Scientist: How does a binder grip a site rich in glycine loops, which offer mostly backbone, with aromatic and charged side chains scattered between them? The target is a fructosamine kinase family protein, and the binder is a 71-residue minibinder.

Target sequence: MDRQLRLAIETLLASLDDYELNDATVVDSRSVGGGSINRAERAELSDGRSVFVKSNPAPLPRMFACEIAGLAALHAASDGSGLRIPRPLGYGHEPLPFIVIEHVESGRPSGDFSARLGRGLAALHRGSAELHRPAAERGQRYGFEADNYIGSTPQENGWSADWVAFFRERRLGFQLRLARQNGFGAELSRLGDSLLARLDELIGAQDDIAEPACLLHGDLWGGNYLCDDAGQPVLIDPAVYYGRREAELAMTTLFGGFDRRFYAAYDEAWPCSPGSDERLEIYKLYHLLNHLNLFGGGYLGSCLTILRRFA

Starting binder sequence: MKFTDEELKKFFSRFAEDNEEAQEELKKFVQSDEPTEETAEEIYEKYEDFFQKNPQAAELLEHIVVMARHQ

Predicted starting complex, target first:
Amino acid sequence: MDRQLRLAIETLLASLDDYELNDATVVDSRSVGGGSINRAERAELSDGRSVFVKSNPAPLPRMFACEIAGLAALHAASDGSGLRIPRPLGYGHEPLPFIVIEHVESGRPSGDFSARLGRGLAALHRGSAELHRPAAERGQRYGFEADNYIGSTPQENGWSADWVAFFRERRLGFQLRLARQNGFGAELSRLGDSLLARLDELIGAQDDIAEPACLLHGDLWGGNYLCDDAGQPVLIDPAVYYGRREAELAMTTLFGGFDRRFYAAYDEAWPCSPGSDERLEIYKLYHLLNHLNLFGGGYLGSCLTILRRFA
Amino acid sequence: MKFTDEELKKFFSRFAEDNEEAQEELKKFVQSDEPTEETAEEIYEKYEDFFQKNPQAAELLEHIVVMARHQ
């Protein structure tokens, strides 16, 4: 770790009044994980604890500010849920843009881990919906306080009182416009326009009392949770927004899906509404189009399969 | 999921002439029968500037590792 970055981290930690790291110095560091947009390091502190540091000399605009805001929102919403969210400790710009996050020691999942993840997510969703209700009733129902990123893709979060309008404009419509720009073919564009026109029919029947807006992780797939050394489920790398919980569940079904005990525990805590299987297919399309736009390839077939069924 | 040569050609066209060696190593990794997290870390560290400038390449590297875990 560069000496100037080490000193910047120590200065940040010393500024934390409510975190017992304010006397700690960085004594060692090592790189962790490849394939990240940012350089990632584990920094060992003089008191034997660690922090997780991401840095990038030229990050996406506001990237670390977005990550702080997302982790802070989830961390606050996770109280009492049984889920752990790494506490964001702060960010800075000198000597280069960086973020400091609570380090999470990995451990082995127990036999009940998937059920704990499912119950915990349901509790987080339900609790956040209760806390959000006053803002939702003032018209800030769906969205977030700022735009953010899902991976490297911009994610628009402008507030909307209407779920169908939000999903049409800021989710599915965004990805379909990007897919058109990327040249994935006239059939995708035609079926995409047809599906957008039908969204009221496909996802508009539920009411906001029965399915309240709740805080979503926003990018919850097999790579974005882990088990800590106490066996607790931990969520990482969020793309948060207030949305319908079915949009979250749809993401969990991709890329092999989650363990069946996750879905059983979630459903026991907060049962799915009738028609959810079909709505989840529509919500999956946002994420499949994002992968199509990032990677191309076989994701086109997956997108077209859903589009041909519902458009 | 396997990528065809044509799909990979289209994907890599967005990076143009930026570090052709990094692009070739990433392509070999994507087409590997046994991609590992250790190999992904080695590739990333060797070509860190390329991956920081080209976030979609970094995301592909991570995506392949995660897909291999779920086989």

Colleague: Exposed backbone can take hydrogen bonds, while rings offer nonpolar surface to cover. All structures and outcomes here are computed, not measured, so real binding may differ. Each step modifies the working design, meaning the best binder so far.

Scientist: If Gln52Leu goes into the binder, is the complex more or less stable?

Colleague: Far more stable, by prediction. In helix 4, Gln52 rests against target Pro57, whereas leucine lies against target Asn38, Arg39 and Asn56, probably fitting their carbon portions better. Binder His70 also gains a hydrogen bond to the target's Phe255 backbone. Leu52 is kept.

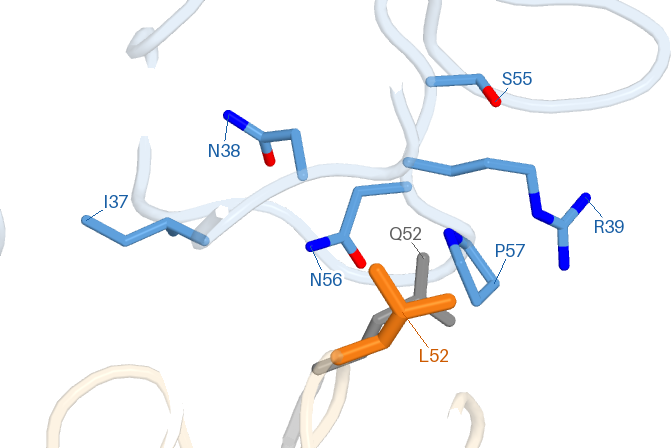
Gln52Leu near target Asn38, Arg39, Asn56 and Pro57, with the old side chain gray, the new one orange and target residues blue. Only one of the repeated predictions is pictured each time, with dashes for its possible hydrogen bonds; some don't hold up in repeat predictions, and the text doesn't count them.

Scientist: After Tyr44His, does binding go down?

Colleague: No, predicted binding stays level. In helix 3, tyrosine lies along target Gly34, Gly35 and Ser36. Histidine covers less of that loop but retains the hydrogen bond to the Ser36 backbone. Tyr44 stays.

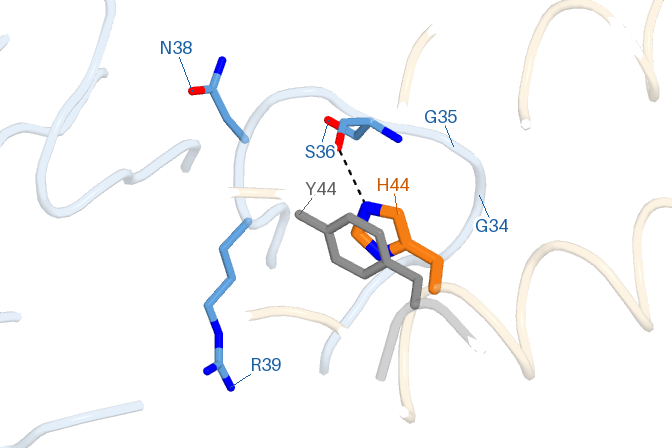
Tyr44His beside target Gly34, Gly35 and Ser36.

Scientist: True or false: Met1Leu/Arg14Trp/Ala58Ser changes binding very little.

Colleague: True, as modelled. In helix 1, Trp14 trades arginine's hydrogen bond to the target's Leu294 backbone for packing around target Phe184 and Phe295. Binder Ser58 bonds to the target's Ser36 backbone, while the terminal Leu1 keeps target Tyr299 but leaves Gly298. Gains and losses may cancel, and none is kept.

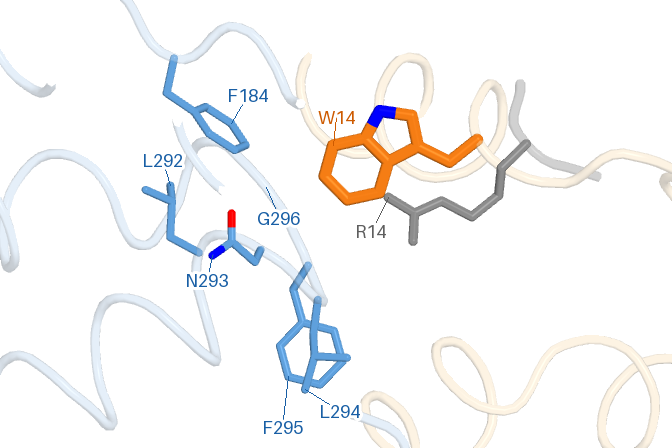
Arg14Trp among target Phe184, Asn293, Leu294 and Phe295.

Scientist: Would Leu52Phe/Glu59His/Val66Leu make the complex more or less stable?

Colleague: Far less stable in the prediction, so it is dropped. In the working design, Leu52 sits by target Asn38, Glu59 bonds to target Ser152, and Val66 meets target Trp221. The larger replacements might crowd these spots, but the variant cannot be placed reliably, so no contacts explain the loss.

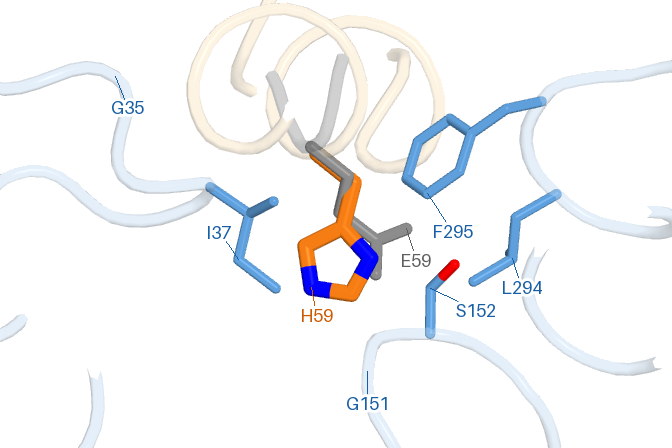
Glu59His with target Ile37, Ser152 and Phe295.

Scientist: Does binding fall with Pro55His/Leu60Phe/His70Leu?

Colleague: No, it is predicted to rise. All three lie in helix 5. Pro55 touches target Ile37 and Ser152; histidine keeps Ile37, reaches target Pro59 and Leu60, and makes a hydrogen bond to the target's Ala58 backbone, which proline's side chain cannot do. Binder Phe60 stays on target Phe295, and Leu70 stays on target Phe255 without histidine's bond. The credit cannot be divided, and all three are kept.

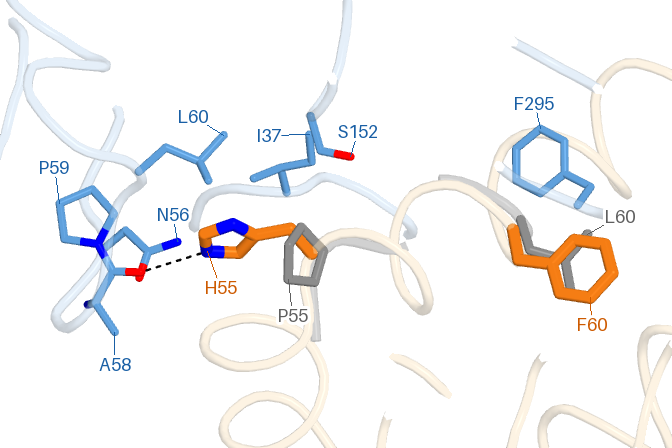
Pro55His/Leu60Phe with target Ile37, Ala58, Pro59 and Phe295.

Scientist: True or false: Glu41Gln/Tyr44Phe/Gln56Val makes little difference to binding.

Colleague: True, the computed result is about the same. Without its hydroxyl, binder residue 44 loses the bond to target Ser36 and most of its loop contact. Gln41 settles against target Gly33, and Val56 adds target Phe295 to the existing Leu294 contact, perhaps compensating. The working design is unchanged.

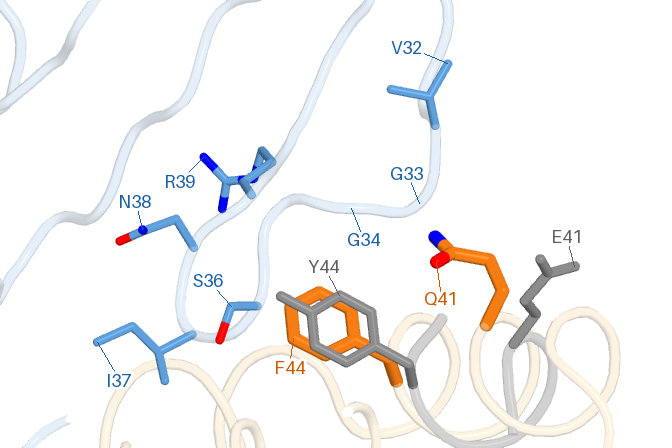
Glu41Gln/Tyr44Phe along target Gly33, Gly34, Ser36 and Asn38.

Scientist: With Tyr44Thr/Ala58Gln/Glu62His, is the complex more or less stable?

Colleague: Much less stable, by prediction. Gln58 and His62 turn glancing contacts into hydrogen bonds with the target backbone at Ser36 and Gly35, respectively. But the short Thr44 loses hold of that loop, and binder Leu52 slips off target Asn56. New bonds apparently need not repay disturbed packing. The set is discarded.

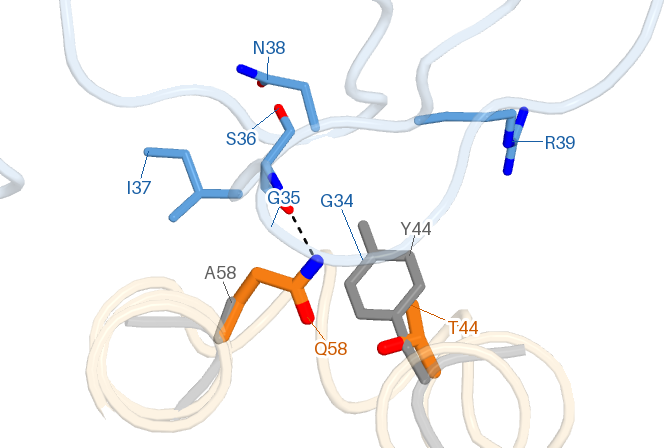
Tyr44Thr/Ala58Gln beside target Gly35, Ser36 and Ile37.

Scientist: After Tyr44Phe/Gln56Val/Glu62Arg, does binding go down?

Colleague: No, modelled binding goes up. In helix 5, Glu62 only grazes target Gly35, but the longer arginine hydrogen-bonds to target Asn224 and the Gly223 backbone. Phe44 again gives up its loop bond, and Val56 stays on target Leu294. Those two also appear in the level step with Glu41Gln, which points toward Arg62 without strictly isolating it. All three carry forward.

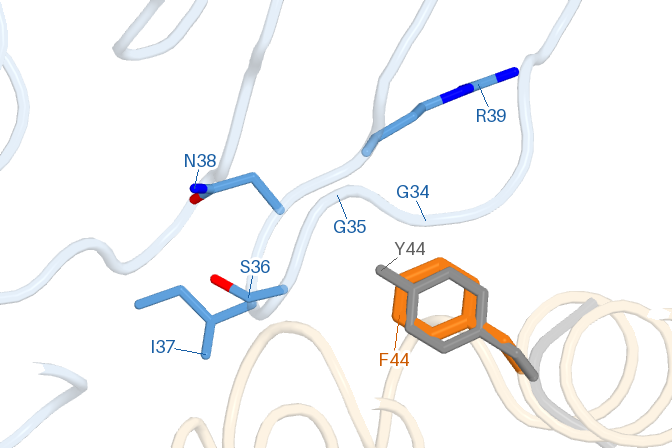
Tyr44Phe near target Gly35, Ser36 and Asn38.

Scientist: True or false: Glu7Gln/Ser13Ala/Met67Leu leaves binding nearly unchanged.

Colleague: False; predicted binding improves. In helix 1, residue 7 already touches target Gly297, and now adds a backbone-to-backbone hydrogen bond there and contact with Gly298. Binder residue 13 has no lasting target contact either way, and Leu67 rests on target Phe255 as methionine does. All three join the working design.

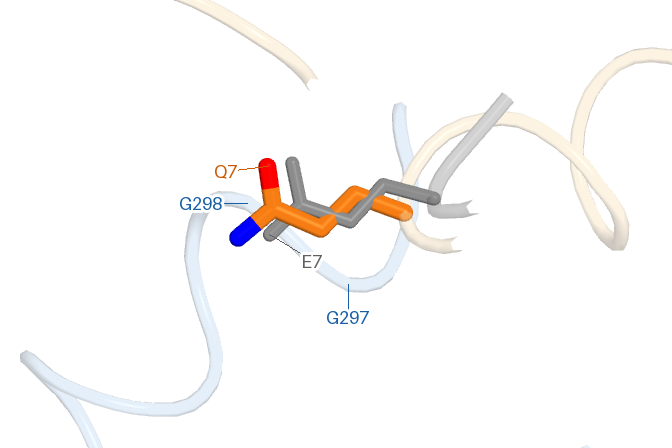
Glu7Gln beside target Gly297 and Gly298.

Scientist: If Gln7Glu puts the glutamate back, is the complex more or less stable?

Colleague: About equally stable, as computed. Both residues make the same contacts, and a bond between backbones needs no particular side chain. The previous gain therefore probably comes from Ala13, which favors helix, from Leu67, or from both. Gln7 stays.

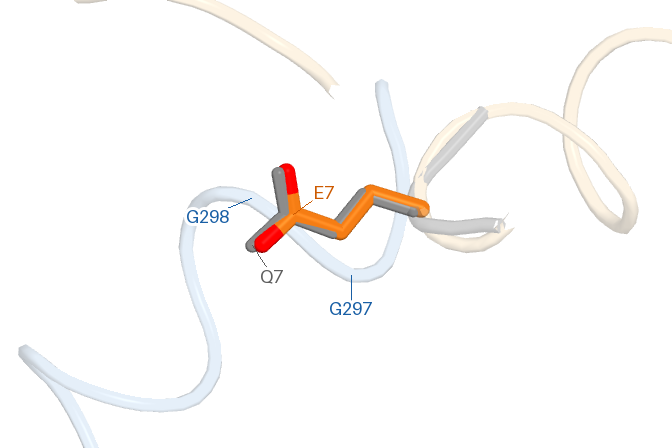
Gln7Glu beside target Gly297 and Gly298.

Scientist: Does binding drop after Phe44Gln/Glu59Val/Val66Phe?

Colleague: Yes, it is predicted to drop sharply. Gln44 bonds to the target backbone at Gly35 and Ser36, and Phe66 spreads from target Trp221 to Phe255. However, Val59 loses glutamate's bonds to target Ser152, keeping only Phe295, and binder Gln7 and Lys10 lose bonds to the target backbone. Bulk at 66 or a short, branched residue at 59 may shift the binder. Nothing is kept.

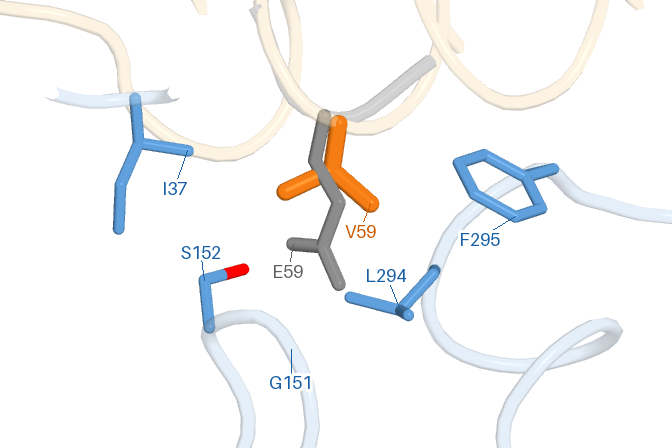
Glu59Val with target Gly151, Ser152 and Phe295.

Scientist: True or false: His55Trp/Val56Leu/Phe60Val changes binding very little.

Colleague: False; expected binding deteriorates greatly, and the set is rejected. In the working design, His55 bonds to the target's Ala58 backbone, while Val56 and Phe60 both meet target Phe295. Redistributing bulk could spoil that fit, but the variant has no trustworthy bound structure to show it.

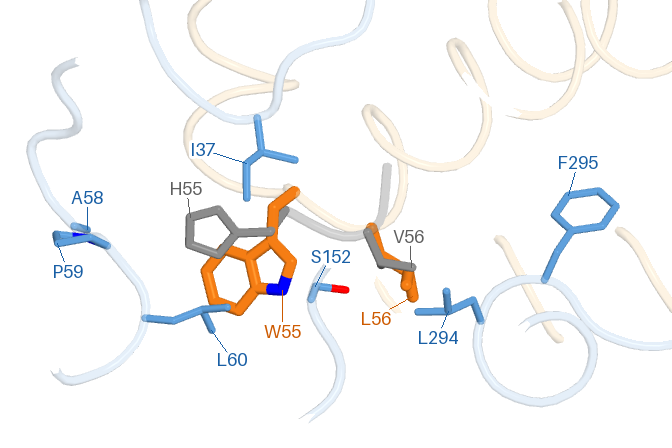
His55Trp/Val56Leu with target Ala58, Pro59, Leu294 and Phe295.

Scientist: Would Glu41Lys leave the complex more or less stable?

Colleague: About equally stable, by prediction. This helix 3 residue still touches target Gly33, though both it and binder Glu37 lose their bonds to the target's Gly34 backbone. Those bonds and the charge at 41 seem to matter little. Glu41 remains.

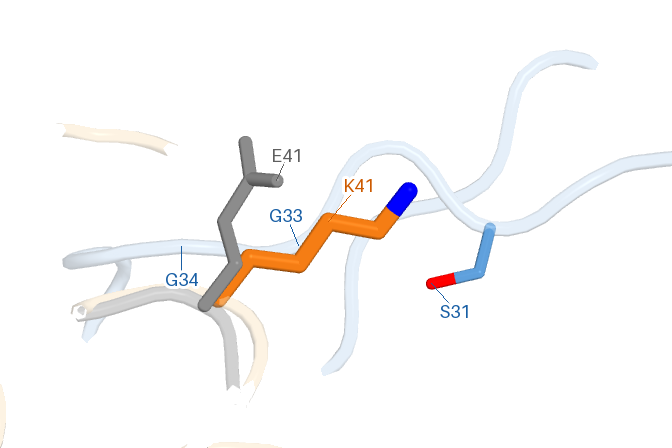
Glu41Lys near target Ser31, Gly33 and Gly34.

Scientist: After Glu59Leu, does binding weaken?

Colleague: No, computed binding holds level. Leucine gives up the hydrogen bonds to target Ser152 but nestles against it, Ile37, Gly151 and Phe295. Nonpolar packing plausibly makes up the difference, since burying a carboxylate has its own cost. Losing those bonds alone is thus unlikely to explain the earlier setbacks. Glu59 stays.

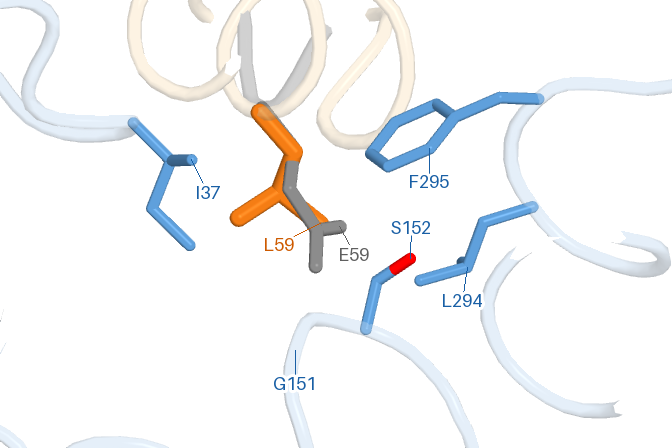
Glu59Leu among target Ile37, Gly151, Ser152 and Phe295.

Scientist: True or false: Lys10Glu/Arg14Lys/Val30Ala hardly alters binding.

Colleague: False; modelled binding worsens. Lys10 bonds to the target backbone at Asn182 and Gly183 and lies on Phe184, whereas glutamate turns to target Gly297. Lys14 keeps arginine's bond to the target's Leu294 backbone but not to Asn293. Backbone carbonyls need donors, which may explain the loss, although binder residue 30, away from the target, could affect the fold. None is adopted.

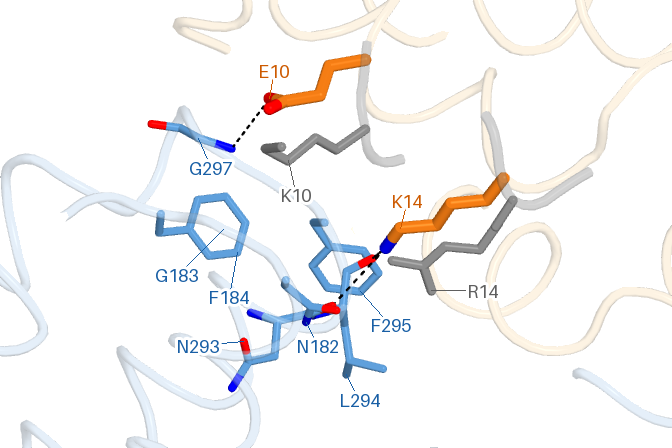
Lys10Glu/Arg14Lys with target Asn182, Gly183, Asn293 and Leu294.

Scientist: With Phe11Ile/Glu59Met/Val66Trp, is the complex more or less stable?

Colleague: Less stable in the prediction. Ile11 loses phenylalanine's contact with target Leu294, Met59 swaps the bonds to target Ser152 for packing, and Trp66 adds a bond to the target's Phe255 backbone. As in the Phe66 variant, binder Gln7 loses its bond to target Gly297, so a large ring at 66 may displace the binder. The working design stands.

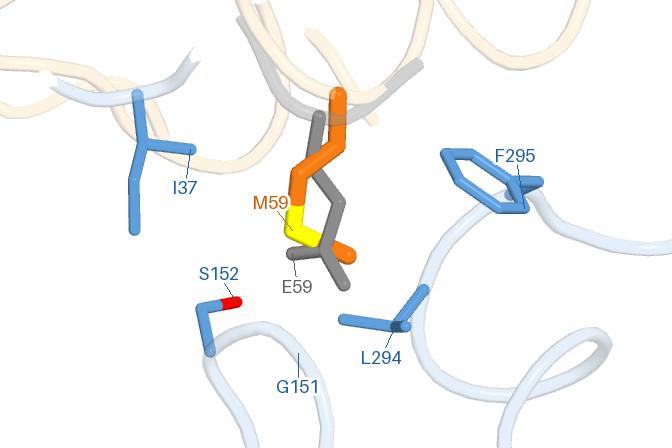
Glu59Met among target Ile37, Ser152, Leu294 and Phe295.

Scientist: Does Glu41Asn lower binding?

Colleague: No, predicted binding stays level. Asparagine preserves the contact with target Gly33 and the bond to the Gly34 backbone, again suggesting that no charge is needed here. The substitution is not kept.

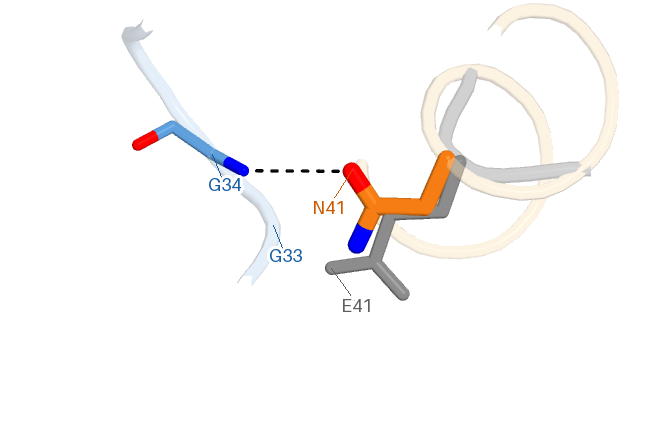
Glu41Asn beside target Gly33 and Gly34.

Scientist: Which design is best overall?

Colleague: The one carrying Glu7Gln/Ser13Ala/Tyr44Phe/Gln52Leu/Pro55His/Gln56Val/Leu60Phe/Glu62Arg/Met67Leu/His70Leu. It is predicted to bind far better than the start, with a confidently modelled interface.

Its sequence: MKFTDEQLKKFFARFAEDNEEAQEELKKFVQSDEPTEETAEEIFEKYEDFFLKNHVAAEFLRHIVVLARLQ

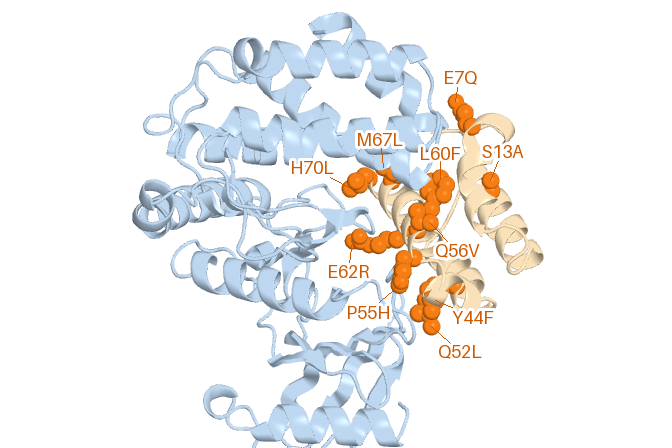
The whole final complex, with the target pale blue, the binder pale orange and side chains that differ from the start as orange spheres.

Scientist: So what does this target want from a binder?

Colleague: The predictions favor leucine at binder position 52, against target Asn38, Asn56 and Pro57; it is the only gain traced to a single substitution. Along helix 5, they favor nonpolar Val56 and Phe60 on target Phe295, and aliphatic Val66, Leu67 and Leu70 over target Trp221 and Phe255. Binder His63 sits among those rings but is never varied.

Around that core, they favor hydrogen-bond donors facing target backbone: Lys10, Arg14, His55 and Arg62, which also forms a salt bridge with target Asp237 in the final model. Support for these comes from grouped substitutions. Binder position 7 accepts glutamate or glutamine, 41 accepts varied polar residues, and 59 accepts glutamate or leucine.

The predictions disfavor combinations that enlarge Val66, put threonine or glutamine in place of the ring at 44, strip donors from 10 and 14, or enlarge 55 and 56 while shrinking 60. They favor adding contacts only where the rest of the interface can keep its fit.